# Designing a minibinder against a Halorussus ArsR family regulator

Target, an ArsR family transcriptional regulator from Halorussus, or possibly one domain of it: MSRDPPHDADGDAPSVERTLRVLAADRRRETLSFLFDYDGDAVAVEELAEEVADGDATERTYQSLHHAHLPKLDDAGIVSYERRDERVSLAGDQSRVEELLAAADTVSN

Starting design, a 64-residue minibinder: SEEEFLRDFEERFKEAVRENGVDEKDAEEYFREYSSEFIRLGERYGPDDIFELVKALFLEKYLA

Modelled complex:
Amino acid sequence: MSRDPPHDADGDAPSVERTLRVLAADRRRETLSFLFDYDGDAVAVEELAEEVADGDATERTYQSLHHAHLPKLDDAGIVSYERRDERVSLAGDQSRVEELLAAADTVSN
Amino acid sequence: SEEEFLRDFEERFKEAVRENGVDEKDAEEYFREYSSEFIRLGERYGPDDIFELVKALFLEKYLA
Repeated sequence: MSRDPPHDADGDAPSVERTLRVLAADRRRETLSFLFDYDGDAVAVEELAEEVADGDATERTYQSLHHAHLPKLDDAGIVSYERRDERVSLAGDQSRVEELLAAADTVSN
Repeated sequence: SEEEFLRDFEERFKEAVRENGVDEKDAEEYFREYSSEFIRLGERYGPDDIFELVKALFLEKYLA
């Protein structure tokens, strides 16, 4: 087996269909791109918001991440969002999501 | 064949986005630009999954 499932909720990794739906939003793709390039284990949501926002939009970006995008990514099993600590990390091995993210970039302009 | 794949894919795509008010010519232009990538991605990930990805990405940008 060239690929092991990285996270075992309900027996399998998140479905490809669910993964593709979360990849539709530019903000969620930007978030995932940052997390895949991040050298640490988890990142503070405030830092994430600063990295993906334009200038003075950081607070708005933080609110959208906190209330919408990170919960959606967490529900899909792609990230682990610790709301109490406001930290987020990839949920185990997300090689499939990384491949689909790269695919999305090749057909997004 | 690759040509049959692209014709079927494009027809499905144009019908699927029509209910969102997408101009058929805009959908055709998008397909003309990325046709080789659609073939490659369809072979690797399966055509139905790539269809859903492509539809979601296109609509996100078109309706933005």

The site comprises two mostly helical stretches of the target, Val16 to Arg29 and Glu99 to Asn109. Binder helix 2 lies along the second stretch, while helix 3 reaches both. All structures and binding effects described here are computed, not measured.

## The surface around target Val107

Trial 1 makes E33M/R44M/L57F, and the binder ends up with worse predicted binding. Binder Glu33 starts with a hydrogen bond to target Asn109, Arg44 has no lasting contact, and Leu57 rests against target Arg29 and Ala104. The variant cannot be placed reliably on the target, and no single change can be blamed.

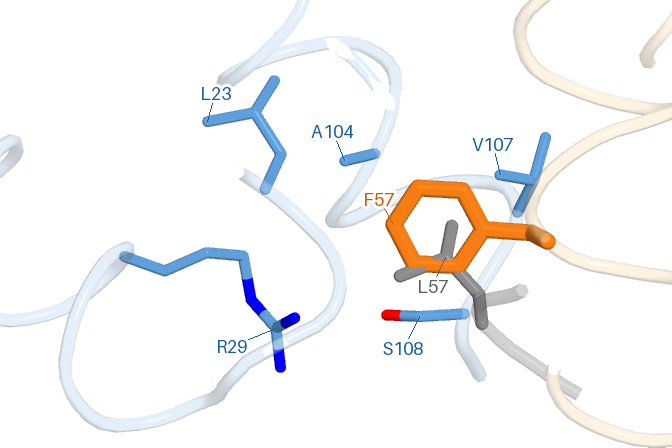
L57F near target Arg29, Ala104 and Val107, with the old side chain gray, the new one orange and target residues blue. The close-ups each come from a single predicted structure, whose polar contacts are dashed; the text follows the consensus of the predictions, so the two can differ.

Trial 2 tests F38L. The predicted verdict is an impaired binder. Phe38, on helix 2, lies against target Val107, and the leucine variant has no dependable binding position. The smaller side chain may fill this space less well in the starting arrangement.

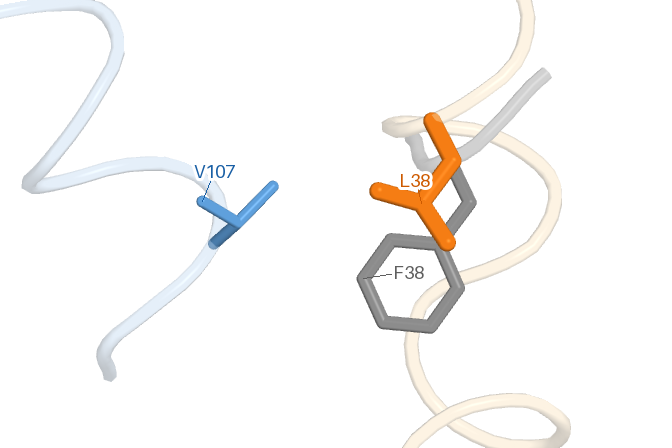
F38L beside target Val107.

When trial 3 introduces Y30W/L57D, predicted binding is greatly weakened, and the geometry becomes uncertain. Tryptophan lacks the hydroxyl with which Tyr30 presumably bonds to the target's Val107 backbone. Aspartate puts a charge where Leu57 offered nonpolar packing. Either could be costly.

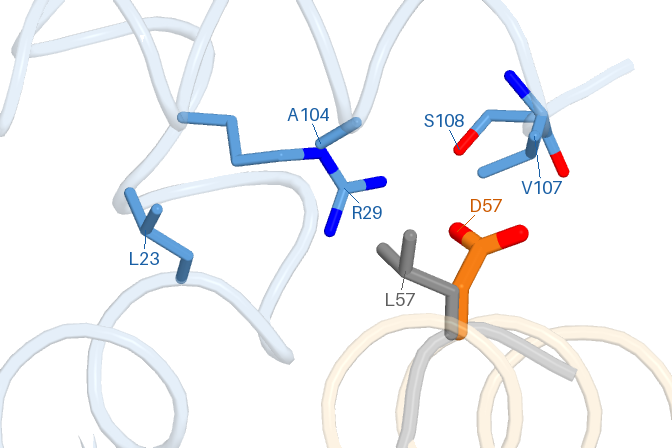
L57D laid onto the earlier design's pose, near target Arg29, Ala104 and Val107.

In trial 4, predicted binding after E33K/D48E is on par with that of the working design, still the starting sequence. Lys33 only grazes target Asn109, to which Glu33 was hydrogen-bonded, and binder Lys61 loses its bond to that residue's backbone. Position 48 makes no steady contact in either form. Neither change is kept.

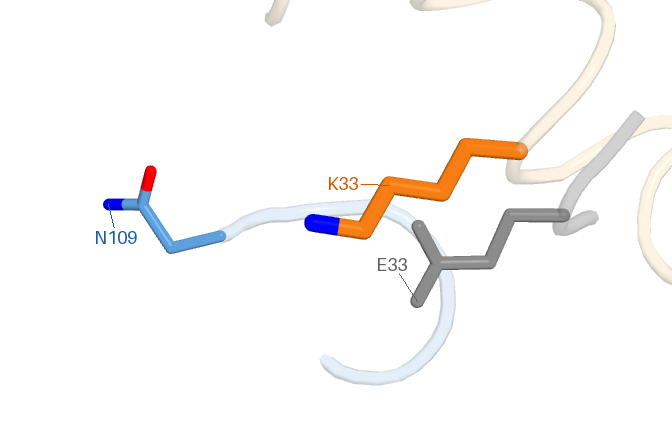
E33K beside target Asn109.

## Helix 3 and its neighbors

The expected effect of K61L, in trial 5, is weaker binding. Leucine's side chain cannot replace the hydrogen bond from Lys61 to the target's Asn109 backbone, which may explain why no clear binding position emerges.

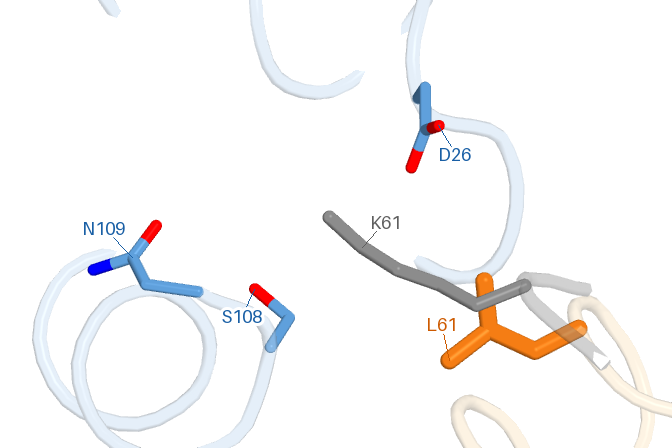
K61L near target Asp26, Ser108 and Asn109.

With Y30R/L53P in trial 6, the binder ends up binding far worse in the prediction, without a reliable placement. The changes replace Tyr30, which bonds to target Val107, and Leu53, which sits against target Leu20 and Ala104. Proline lacks a backbone amide hydrogen and may distort helix 3, although its effect is not isolated.

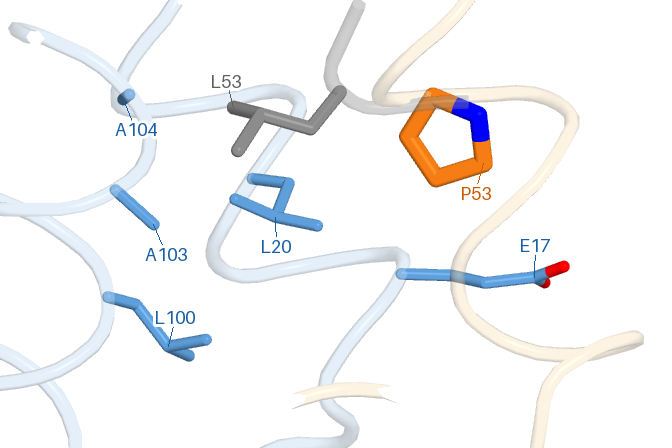
L53P near target Leu20, Leu100 and Ala104.

Trial 7 takes L57F alone, and the computed verdict is an impaired binder. The complex is again poorly defined, suggesting that a rigid ring fits less well than leucine against target Arg29 and Ala104. This change could have sufficed for the loss in trial 1.

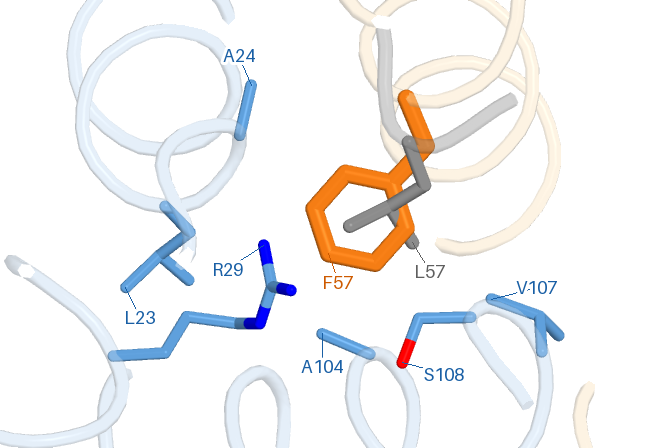
L57F near target Ala24, Arg29, Ala104 and Val107.

When trial 8 introduces D48E alone, predicted binding improves, and the variant becomes the working design. Neither residue contacts the target steadily, so direct contacts do not explain the gain. Glutamate generally suits helices better than aspartate and may steady helix 3. In hindsight, E33K may have offset this benefit in trial 4.

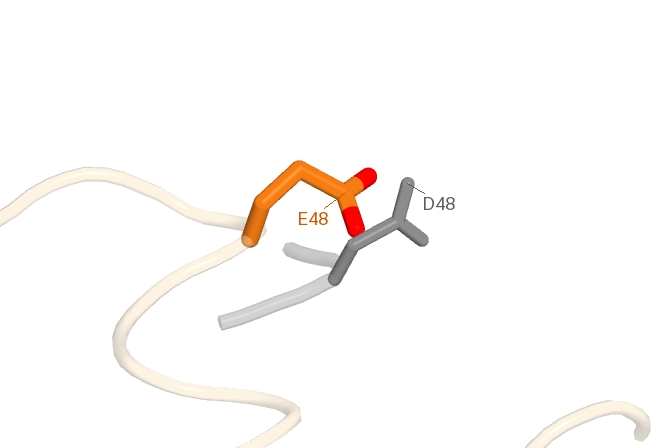
D48E, with no target residue close enough to draw.

In trial 9, modelled binding after F38E/D49G is far worse than that of the working design, where Phe38 covers target Val107 and Asp49 touches target Val16 and forms a salt bridge with Arg96. The variant has no trustworthy placement. A charge beside valine and a flexible glycine in helix 3 are both plausible causes.

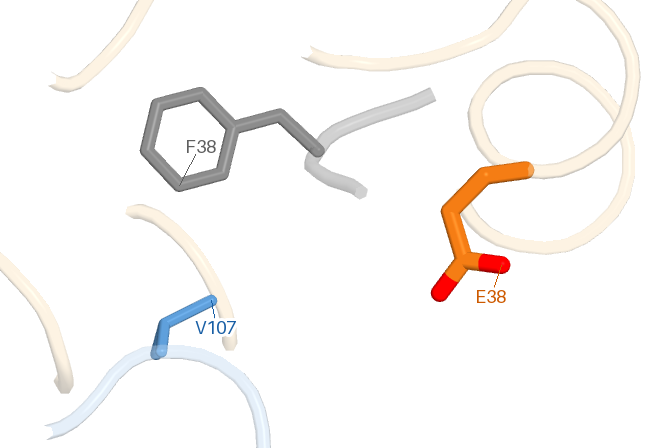
F38E laid onto the earlier design's pose, beside target Val107.

## The target helix from Val16 to Ala24

The predicted effect of G42A/A56W, in trial 10, is stronger binding, and both changes are carried forward. Ala56 only brushes target Leu20, Arg21 and Ala24, whereas Trp56 lies against Arg21, whose long side chain suits a broad aromatic ring. Binder Leu41 gains contact with target Val107 and Leu57 with Ala24, while Leu53 loses Leu20. Position 42 has no steady contact before or after, but alanine may stabilize helix 2.

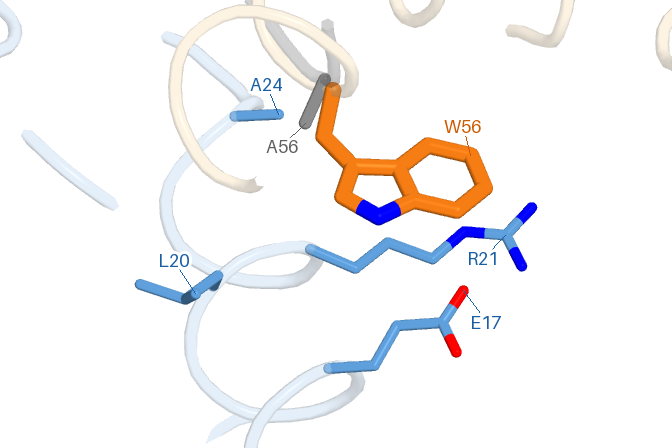
A56W near target Glu17, Leu20, Arg21 and Ala24.

As for E33Q/W56A in trial 11, the binder ends up with worse computed binding. Position 33 only skims target Asn109 either way, while Ala56 gives up the Arg21 contact and scarcely reaches Ala24. Binder Leu53 regains target Leu20 and Lys61 pairs with Asp26, but Tyr45 loses a backbone hydrogen bond to Arg96 and Glu52 leaves Leu20. Removing the ring is the likelier cause, and Trp56 stays.

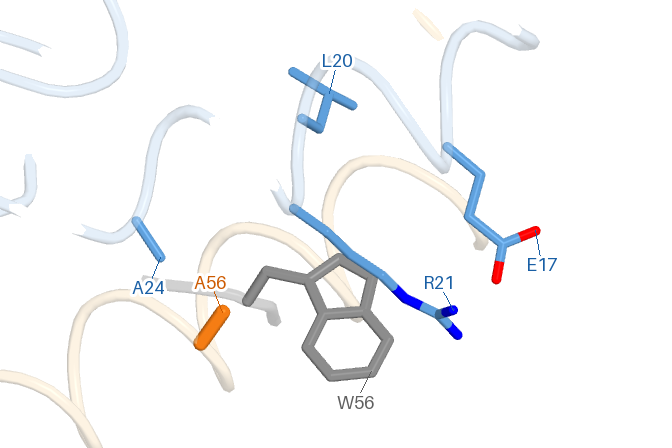
W56A near target Leu20, Arg21 and Ala24.

Trial 12 combines E2D/F38L/D49A. The predicted verdict is a greatly improved binder, which becomes the working design. Position 2, on helix 1, remains without steady contact, and Leu38 meets target Val107 as Phe38 did. Asp49 had touched target Leu20 and paired with Arg96; Ala49 instead rests against Glu17, where an acidic side chain could be repelled.

The binder also shifts on the target. Its Tyr34 gains a hydrogen bond to the Ser108 backbone, and its Arg44 a salt bridge with Glu99. Binder Tyr45 reaches Val16 but loses its Arg96 bond and its packing against Glu99, and Glu52 loses Leu20. None of the three changes can be credited alone. Since F38L was unfavorable in trial 2, its effect may depend on its surroundings or be outweighed here.

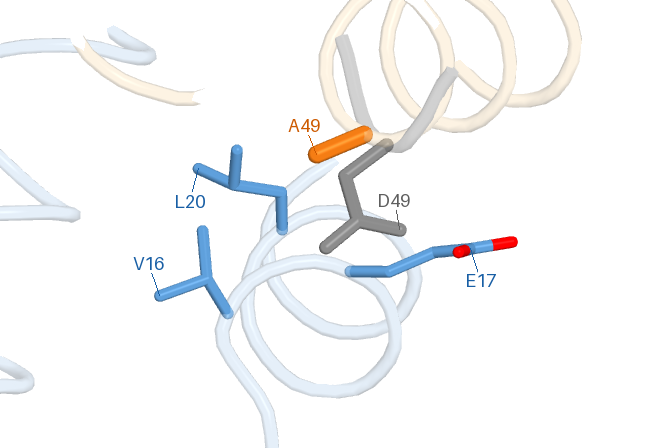
D49A near target Val16, Glu17 and Leu20, with the old binder laid onto the new pose.

## The edges of the site and the face of helix 2

When trial 13 introduces R40E/E60F, predicted binding is sharply weakened. Binder Arg40 has marginal contact with target Thr106, and Glu40 has no steady contact. Phe60 lies against target Ala24 and Ala25 as Glu60 did, but cannot keep the salt bridge to Arg28. That lost pairing is a plausible cause, though the charge reversal at position 40 may contribute.

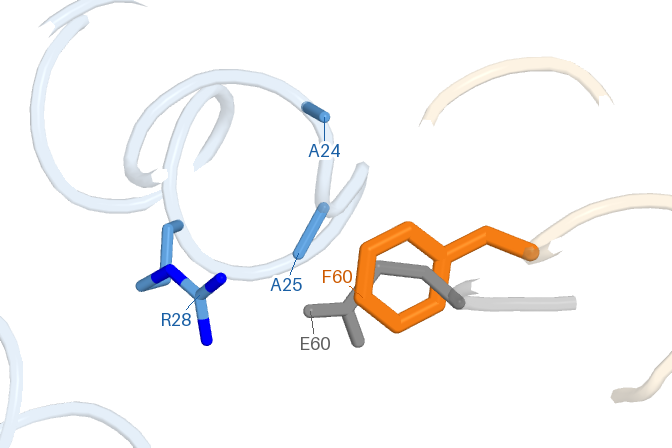
E60F near target Ala24, Ala25 and Arg28.

In trial 14, expected binding after Y34E/R44K/L57I is far worse than that of the working design. Glu34 loses tyrosine's packing on target Val107 and its bond to the Ser108 backbone. Lys44, though still positive, does not maintain the Glu99 salt bridge. Ile57 retains target Ala24 and Ser108 but loses Val107.

Elsewhere, binder Leu53 and Val54 replace Leu38 and Leu41 against Val107, Glu37 gains Thr106, and Glu60 loses its pairing with Arg28. The damage is too widespread to assign to one change.

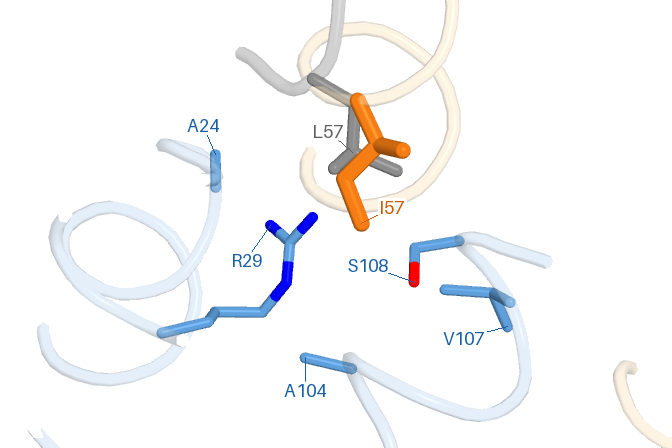
L57I near target Ala24, Val107 and Ser108.

The predicted effect of A27V, in trial 15, is weaker binding. Neither side chain has steady contact with the target, yet binder Tyr34 loses its bond to the Ser108 backbone. The branched valine may disturb helix 2 and so act indirectly.

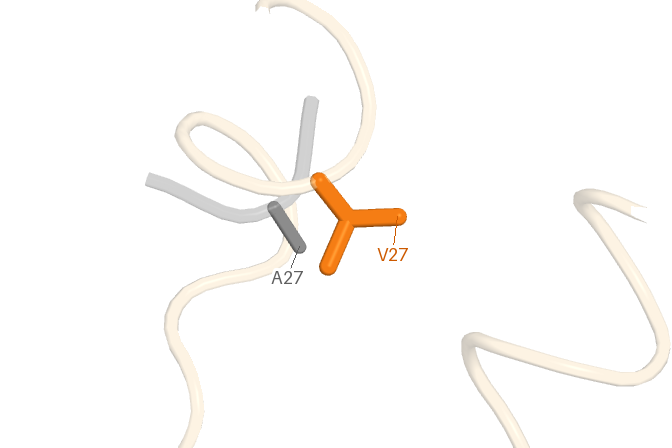
A27V, with no target residue close enough to draw.

With E33Q alone in trial 16, the binder is predicted to bind about as well as before, and Glu33 is retained. Neither residue now makes a lasting target contact. This supports W56A as the cause of the loss in trial 11, although the background has since changed.

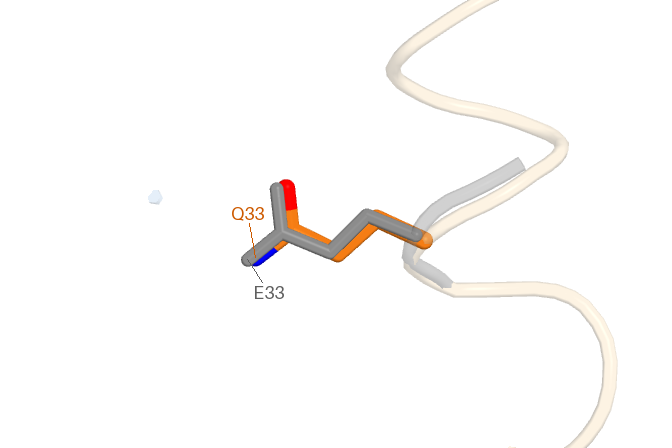
E33Q, with no target residue close enough to draw.

## What the target wants from a binder

The best design is that of trial 12, carrying E2D/F38L/G42A/D48E/D49A/A56W. It has a confidently modelled interface and far better predicted binding than the start.

Its sequence is: SDEEFLRDFEERFKEAVRENGVDEKDAEEYFREYSSELIRLAERYGPEAIFELVKWLFLEKYLA

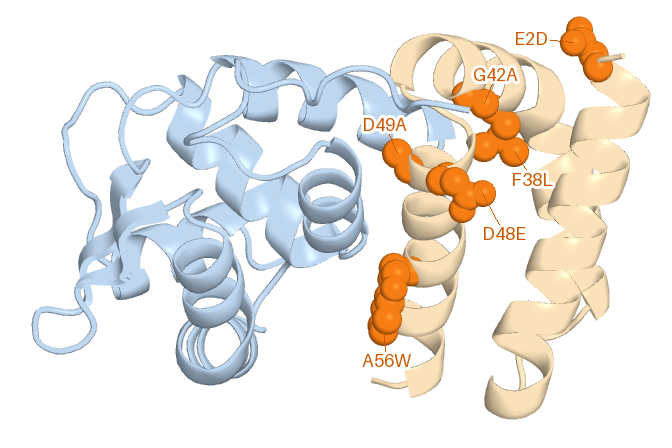
The final complex, with the target pale blue, the binder pale orange and side chains that differ from the start as orange spheres.

The predictions favor nonpolar and aromatic side chains around target Val107, supplied by binder Tyr30, Tyr34, Leu38, Leu41 and Leu57. The two tyrosines also hydrogen-bond to the target backbone at Val107 and Ser108. Binder Tyr45 covers target Val16, Leu100 and Ala103 and bonds to Glu99, while Leu53 spans Leu20, Ala24 and Ala104.

Around this core, the favored design places a large aromatic at position 56 against target Arg21 and a small, uncharged residue at 49 beside Glu17. Binder Arg44 and Glu60 complement target Glu99 and Arg28. Binder Glu52 remains near the like charge of Glu17, and no trial changes it.

The predictions disfavor phenylalanine at 57, valine at 27 and, in the starting design, leucine at 61. Combined changes also argue, less directly, against acidic residues at 34, 38 or 57, proline or glycine in helix 3, and breaking the flanking salt bridges. Positions without steady target contact can matter too, as Glu48 and Ala27 suggest.